The target is a pyridoxamine 5'-phosphate oxidase N-terminal domain-containing protein.

Target sequence: MKDHVHKSGEKRHWRILNELPQDVLEAWCKPEKAINPVAIVATVDSDGYPRTAPFGSFRVVTPRLLRLISFRHHDTYKNLSRDGRVMVALVSPPDIAVSIRGHARIVREKMHTDERYAVVDIDVEEVKNDMVRTVAIESAITISAWEEFREWFNASLSEVEEM

Starting nanobody, numbered sequentially along the chain: QVQLQESGGGLVQAGGSLRLSCAVSGITVSSAAMYWYRQAPGKQRELVAIIFSKGKTLYADSAKGRFTISRDNTKNTVYLQMDNLKPEDTAVYYCNANINKDKYWGQGTQVTVSS

Backbone model:
């Protein structure tokens, strides 16, 4: 008798969790050195307005710990240095649309690969399911590096993956 | 029919080691992400480790550095090597797979770590 393998389909949507769930982990624990899919990170400007920026460097370190590379002279880095509150949006096929509330910390102020860049960790506080039931997501944000930057991406991503 | 069966639990003294096994049938272990979870009495089930279909691994903070997830494709089996065990590792350990939004669980194996 097949017992205790239970379909979870009767629970149509989880709403809020304190860590990344399985389907998000499977989609966003990216292959080594992968730039895609791209995450969107929201930070707080000095005047209180929200600001967003895309991050192909997004990495899942544990179900409660995220990592990214930030250019130190960009508004996002300056915002994080002042106010660690962040929201991360992950959107990918077929039905992942989540917002992640977290707190950012600068864990390496100058990367070995390129001192203009820092490594930022985000401690996950809350994961909210924003997916609606009326649509399917057809694609994630994807980018390609210009040829002259491929080695830079490989090296910088290797540095954060080895941490 | 996907079926998961854990084995290898038992009583061990703190500092000791155990290797858990999860025998899998109905799918090839490399065709899905395979998970280990644990649940202590009165606590929520928590993730311990993942091995993704392509072989990458991920660990919960409590397991990192002490536990190693692996698989043997010829035996269609997933393992959890647990080293430097602590009393707080005492729990029922479950093997799990998530296939097309369906979750499959084994019945669990008890690990008890005495001081």
């Amino acid at each position: 008798m097949k017992d205790h393998v239970h379909k979870s389909g009767e629970k149509r949507h989880w709403r809020i969790l304190n860590e990344l769930p399985q389907d998000v982990l499977e989609a966003w624990c990216k292959p080594e050195k992968a730039i895609n899919p791209v995450a969107i990170v929201a930070t707080v400007d000095s005047d209180g307005y929200p600001r967003t920026a895309p991050f192909g460097s997004f990495r899942v370190v544990t179900p409660r710990l995220l990592r990214l590379i930030s250019f130190r002279h960009h508004d996002t880095y300056k915002n994080l240095s002042r106010d660690g509150r962040v929201m991360v949006a992950l959107v990918s096929p077929p039905d992942i649309a989540v917002s992640i509330r977290g707190h950012a910390r600068i864990v390496r102020e100058k990367m070995h690969t390129d001192e203009r860049y820092a490594v930022v960790d985000i401690d996950v506080e809350e994961v909210k399911n924003d997916m609606v039931r009326t649509v399917a997501i057809e694609s994630a944000i994807t980018i390609s590096a210009w040829e002259e930057f491929r080695e830079w991406f490989n090296a910088s991503l290797s540095e954060v993956e080895e941490m | 029919q996907v079926q998961l069966q854990e084995s290898g639990g038992g009583l061990v003294q703190a500092g000791g080691s155990l290797r858990l096994s999860c025998a899998v049938s109905g799918i090839t272990v490399s065709s899905a992400a395979m998970y280990w979870y644990r649940q202590a009495p009165g606590k929520q089930r928590e993730l311990v480790a993942i091995i993704f279909s392509k072989g990458k691994t991920l660990y919960a903070d409590s397991a990192k550095g002490r536990f190693t997830i692996s698989r043997d494709n010829t035996k269609n089996t997933v393992y959890l090597q647990m080293d430097n065990l602590k009393p707080e590792d005492t729990a029922v350990y479950y093997c799990n797979a998530n296939i097309n939004k369906d979750k499959y669980w084994g019945q669990g194996t008890q690990v008890t770590v005495s001081s």

All structures and binding outcomes described here are computed predictions, with no affinity measurements behind them.

The first candidate changes S to T at position 53 and K to I at position 56, both in CDR2. Predicted affinity decreases sharply. In the starting design, which serves as the baseline, S53 has no lasting contact and K56 hydrogen-bonds to the backbone of target K30. Isoleucine cannot supply that side-chain bond, but the candidate has no reliable modelled pose, and neither substitution can be singled out.

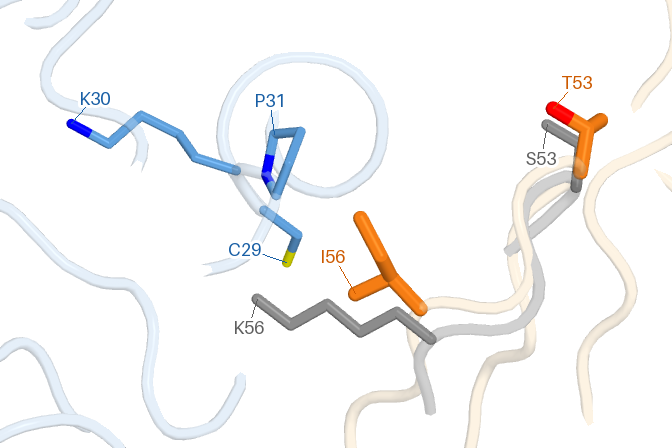
S to T at position 53 and K to I at position 56 near target C29, K30 and P31, with old side chains gray, new ones orange and target residues blue. Each close-up shows one of several predicted models, with close polar atoms joined by dashes; the text follows the consensus of the predictions, so the two can differ.

Changing F to S at position 52 in CDR2 and N to L at position 96 in CDR3 also brings a large decrease in predicted affinity. The baseline's F52 rests against target L25, E26 and C29, while its N96 hydrogen-bonds to target Q22. Serine gives up nonpolar surface and leucine gives up a polar amide. Either loss could explain why the binding position becomes uncertain.

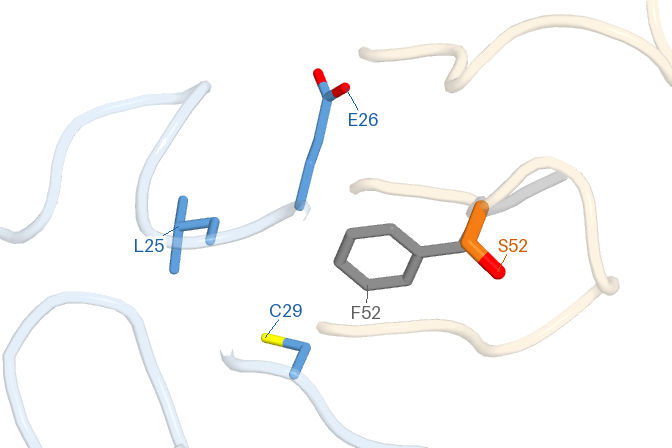
F to S at position 52, laid onto the baseline pose beside target L25, E26 and C29.

With F to L at position 52 and K to I at position 56, predicted affinity increases. L52 keeps the contacts with target L25, E26 and C29, and I56 trades the lysine's hydrogen bond for packing against C29. The nanobody shifts: its I50 reaches target P63 and its S53 hydrogen-bonds to target E26, while its A33 loses E26 and its Y35 loses both packing with Q22 and a bond to E26. The aliphatic pair may seat CDR2 more snugly, though their contributions cannot be separated. Both enter the baseline.

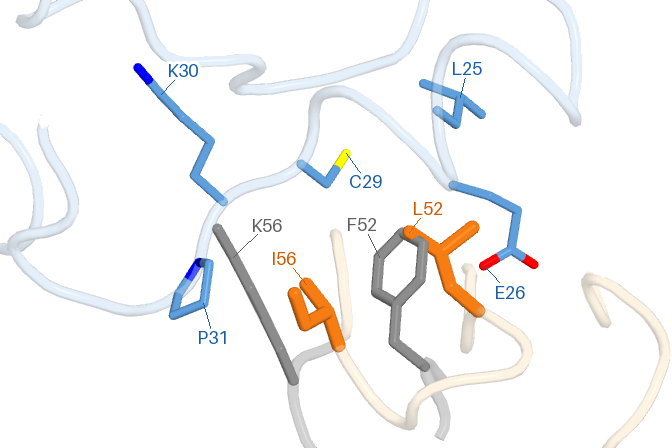
F to L at position 52 and K to I at position 56, with target L25, E26, C29, K30 and P31.

The next candidate combines S to T at position 53 with K to N at position 101 in CDR3, and predicted affinity increases. T53 preserves the hydrogen bonds to target E26 and adds packing, plausibly through its methyl group. The baseline's K101 only grazes target D23. The shorter N101 lies against D23 and hydrogen-bonds to it, to the backbones of target R12 and D23 and, through its own backbone, to target Q22. Both substitutions are carried forward. Together with I56, T53 now belongs to an improved design, so the first candidate's result appears to depend on the surrounding residues.

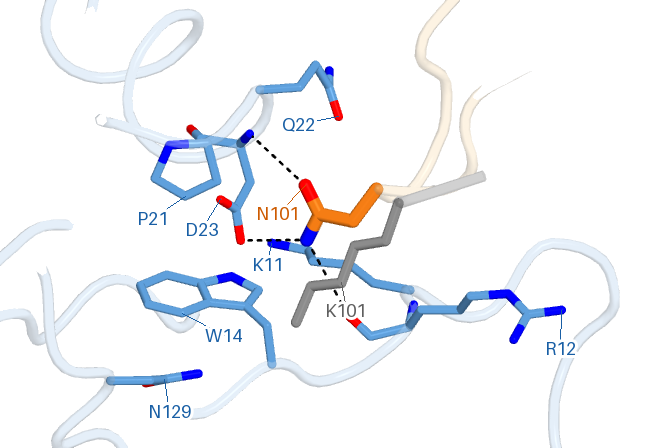
K to N at position 101 among target K11, R12, W14, Q22 and D23.

Predicted affinity decreases steeply when the substitution is N to G at position 101. The bonds to target R12, Q22 and D23 disappear, and a new contact between nanobody A33 and Q22 does not compensate. Glycine removes the amide and may loosen the loop, which supports an anchoring role for N101.

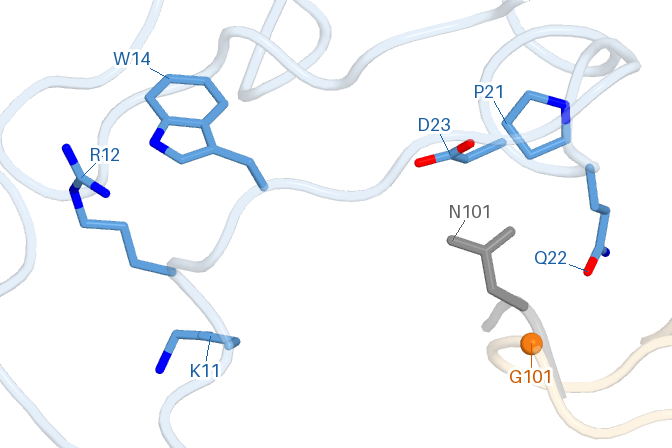
N to G at position 101 beside target R12, Q22 and D23.

L to A at position 58, in CDR2, causes a large decrease in predicted affinity. The baseline's L58 sits against target C29, whereas the alanine candidate cannot be placed with confidence. A methyl group is probably too short to cover this nonpolar site.

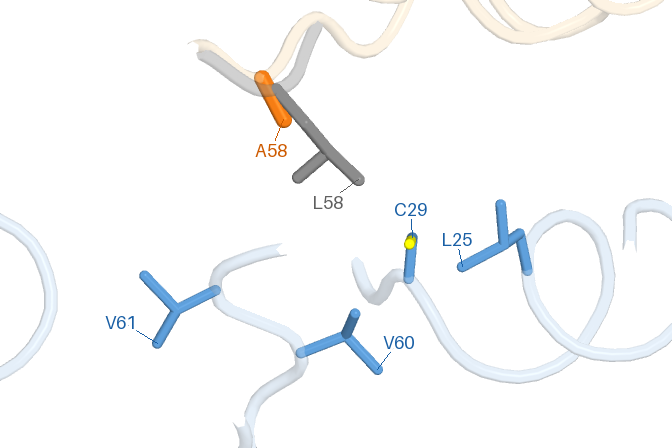
L to A at position 58, laid onto the baseline pose near target L25, C29, V60 and V61.

Another candidate pairs Y to Q at position 35 in CDR1 with L to M at position 52. Predicted affinity decreases markedly. In the baseline, Y35 only brushes target Q22 and L25, while L52 meets L25, E26 and C29. No dependable pose emerges for the pair. Losing the ring could matter, as could replacing a branched side chain with a more flexible one.

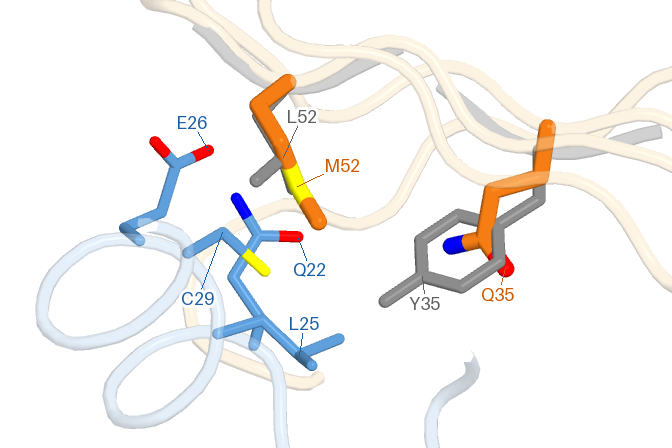
Y to Q at position 35 and L to M at position 52, with target Q22, L25, E26 and C29.

For I to E at position 50 in CDR2, predicted affinity decreases greatly. The nanobody's I50 contacts target P63, and with glutamate the binding position is unresolved. A likely reason is the cost of burying a carboxylate against a proline ring that offers it no hydrogen-bond donor.

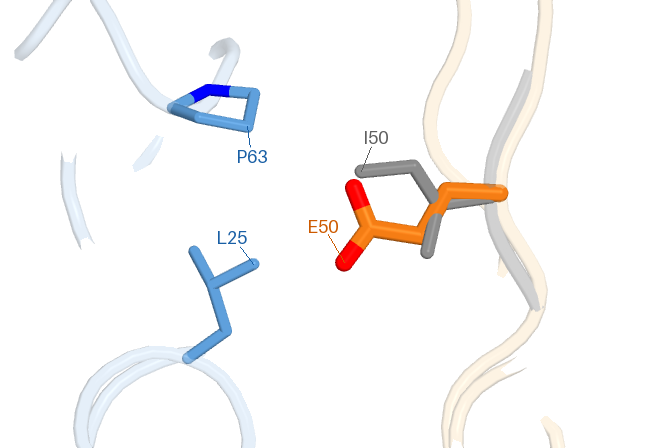
I to E at position 50, laid onto the baseline pose near target L25 and P63.

Combining L to G at position 58 with Y to L at position 59 produces a steep decrease in predicted affinity. Glycine removes the side chain that meets target C29, while the neighbouring Y59 has only marginal contact with target V61 and T62 to lose. The candidate has no trustworthy pose. The earlier alanine result makes position 58 a sufficient explanation, without clearing position 59.

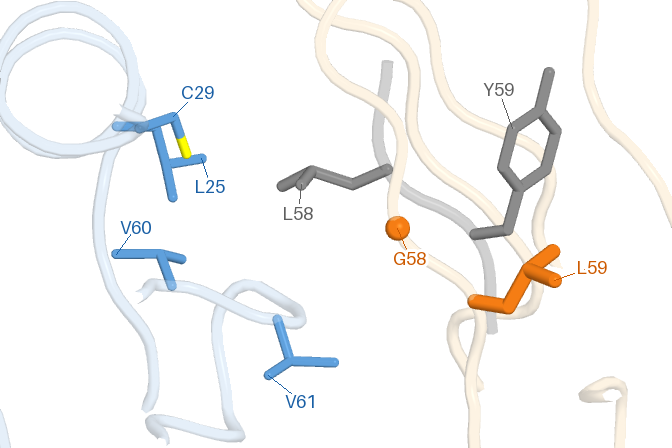
L to G at position 58 and Y to L at position 59, with target L25, C29, V60 and V61.

With L to W at position 52, predicted affinity again decreases sharply. Leucine fits against target L25, E26 and C29, but tryptophan yields no convincing complex. Its broad, rigid indole may need more room than this face of the helix allows.

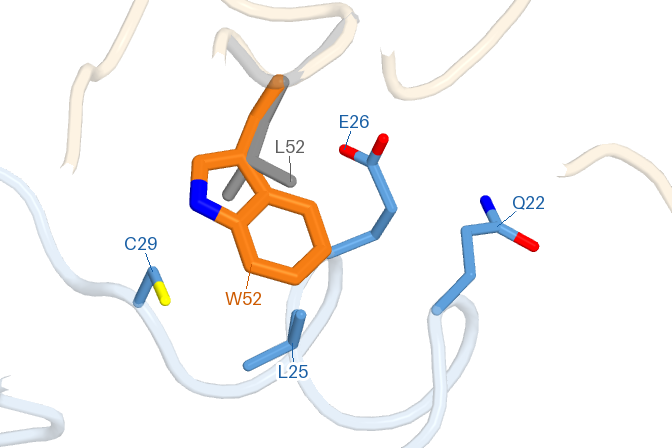
L to W at position 52, laid onto the baseline pose beside target Q22, L25, E26 and C29.

A large decrease in predicted affinity follows L to F at position 52 together with N to D at position 100 in CDR3. Besides the packing of L52, the baseline relies on N100, which touches target K11, bonds to the backbone of target G9 and pairs backbone to backbone with target R12. Aspartate adds a charge and removes the amide donor. The candidate's pose is uncertain, however, and either substitution could be responsible.

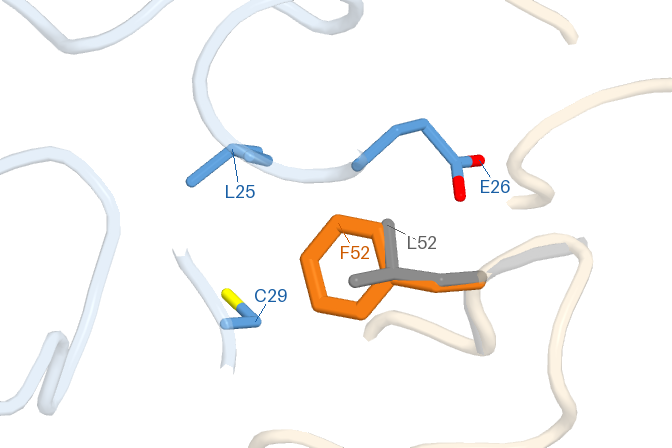
L to F at position 52, laid onto the baseline pose with target L25, E26 and C29.

When Y to E at position 35 accompanies Y to F at position 59, predicted affinity decreases. E35 loses the tyrosine's light touch on target Q22 and L25, while F59 stays at the fringe of target V61 and T62. These small differences explain little. A negative charge near the acidic target helix may be unfavourable, but the pairing leaves that open.

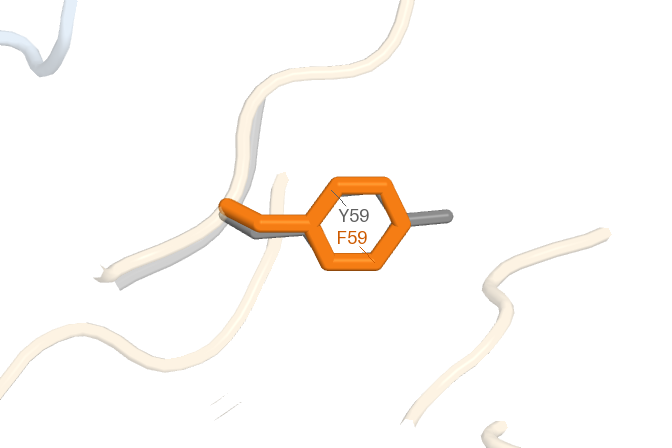
Y to F at position 59, with no target residue close enough to be drawn.

On its own, L to F at position 52 decreases predicted affinity sharply. The leucine's fit against target L25, E26 and C29 gives way to an unresolved pose, so this substitution could account for the earlier result with D100. Phenylalanine contacts these same residues in the starting design, which suggests that the shifted interface has become less tolerant of a ring.

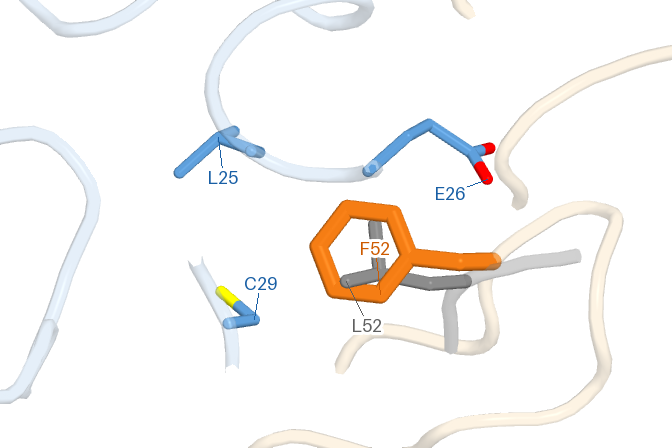
L to F at position 52 beside target L25, E26 and C29.

N to Q at position 98, in CDR3, increases predicted affinity. Both side chains lie against target Q22, so the contacts do not explain the gain. An extra methylene may let the same amide settle more comfortably. Q98 joins the baseline.

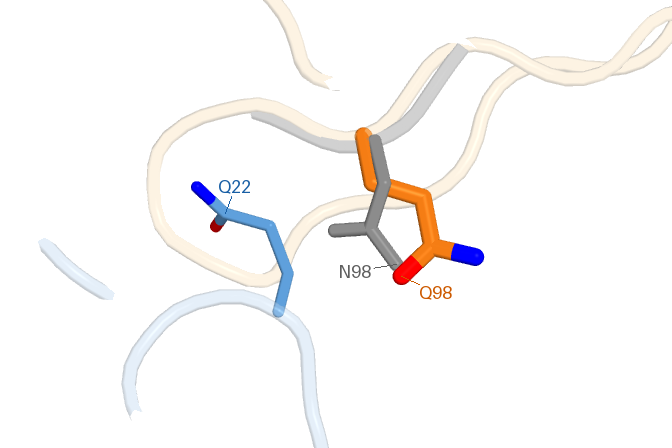
N to Q at position 98 next to target Q22.

Predicted affinity decreases greatly with K to F at position 54 in CDR2. The nanobody's K54 hydrogen-bonds to the backbone of target E26, whereas F54 finds no consistent partner. The pose moves, and nanobody N100 and N101 lose their bonds to the backbone of the target loop containing G9 and R12. The lysine thus seems to help set the orientation of the whole nanobody.

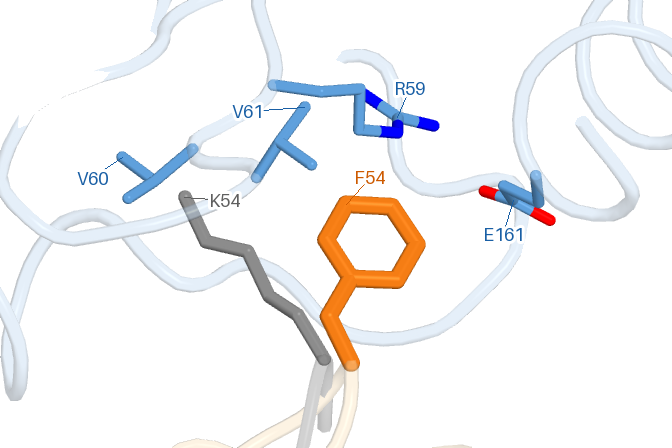
K to F at position 54, with the old binder laid onto the new pose near target R59, V60, V61 and E161.

For L to Y at position 58, the decrease in predicted affinity is large. Tyrosine contacts target V60 and V61 in place of C29, and nanobody D102 loses its hydrogen bond to target H6. Since alanine also fares poorly, this site appears to favour a side chain of leucine's size and shape.

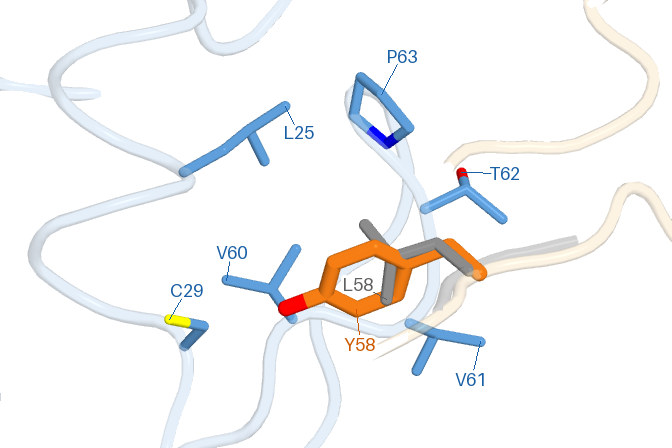
L to Y at position 58 among target L25, C29, V60, V61, T62 and P63.

I to P at position 99 in CDR3 decreases predicted affinity. Both residues merely skim target Q22, but their neighbours change: Q98 loses its packing with Q22, N100 its bond to target G9, and N101 its backbone bond to Q22. New contacts from nanobody A33 to Q22 and from nanobody K103 to target E19, the latter a salt bridge, do not make up the difference. Proline probably constrains the loop into a less suitable shape.

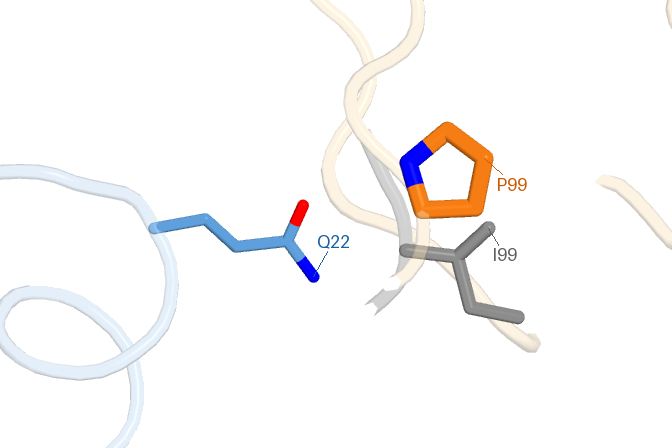
I to P at position 99 near target Q22.

With L to G at position 58 and I to A at position 99, predicted affinity decreases steeply. The baseline's L58 covers target C29 and its I99 scarcely reaches target Q22, while the candidate has no reliable placement. The result agrees with the other truncations at position 58 and says little about alanine at 99.

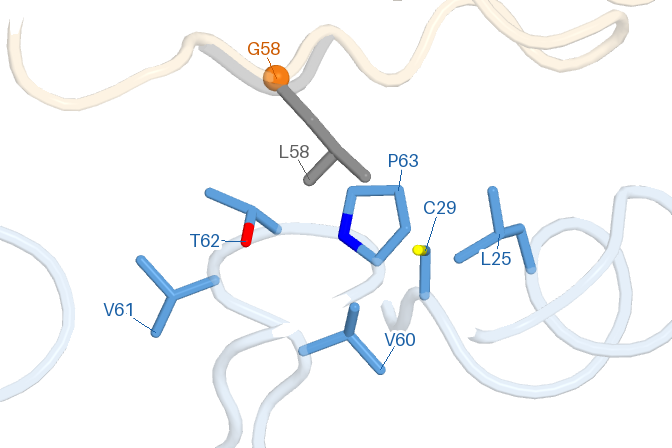
L to G at position 58, laid onto the baseline pose near target L25, C29, V60, V61, T62 and P63.

The best design is the baseline carrying L52, T53, I56, Q98 and N101. Its modelled interface is confident, and its predicted affinity is far higher than that of the starting nanobody.

Its sequence: QVQLQESGGGLVQAGGSLRLSCAVSGITVSSAAMYWYRQAPGKQRELVAIILTKGITLYADSAKGRFTISRDNTKNTVYLQMDNLKPEDTAVYYCNAQINNDKYWGQGTQVTVSS

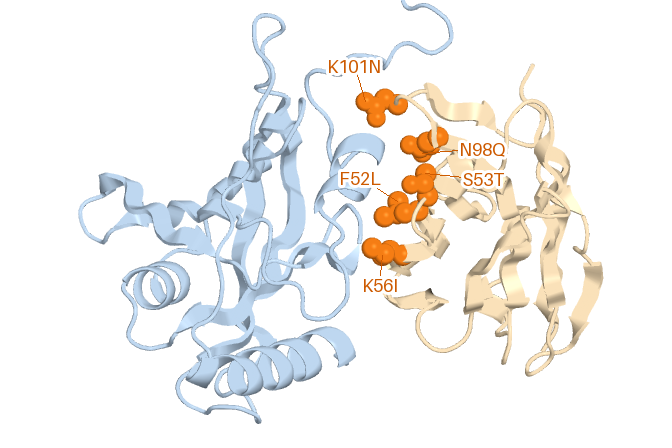
The whole final complex, with the target pale blue, the binder pale orange and side chains that differ from the start as orange spheres.

The predictions favour a binder that joins a nonpolar patch to a polar network. The patch calls for medium-sized aliphatic side chains: binder L52 against target L25, E26 and C29, I56 against C29 and K30, L58 against C29, and L47 and I50 against P63. Beside it, binder T53 and K54 supply hydrogen bonds to target E26.

In CDR3, the predictions favour polar side chains, especially amides. Binder Q98 meets target Q22, N100 follows the target loop from G9 to R12, N101 links that loop to Q22 and D23, and D102 bonds to target H6. Within this arrangement, the models argue against aromatic rings at binder positions 52, 54 and 58, truncation at 58 or 101, a negative charge at 50 and proline at 99. Keeping binder Y35 also looks prudent, although its replacements are tested only alongside other substitutions.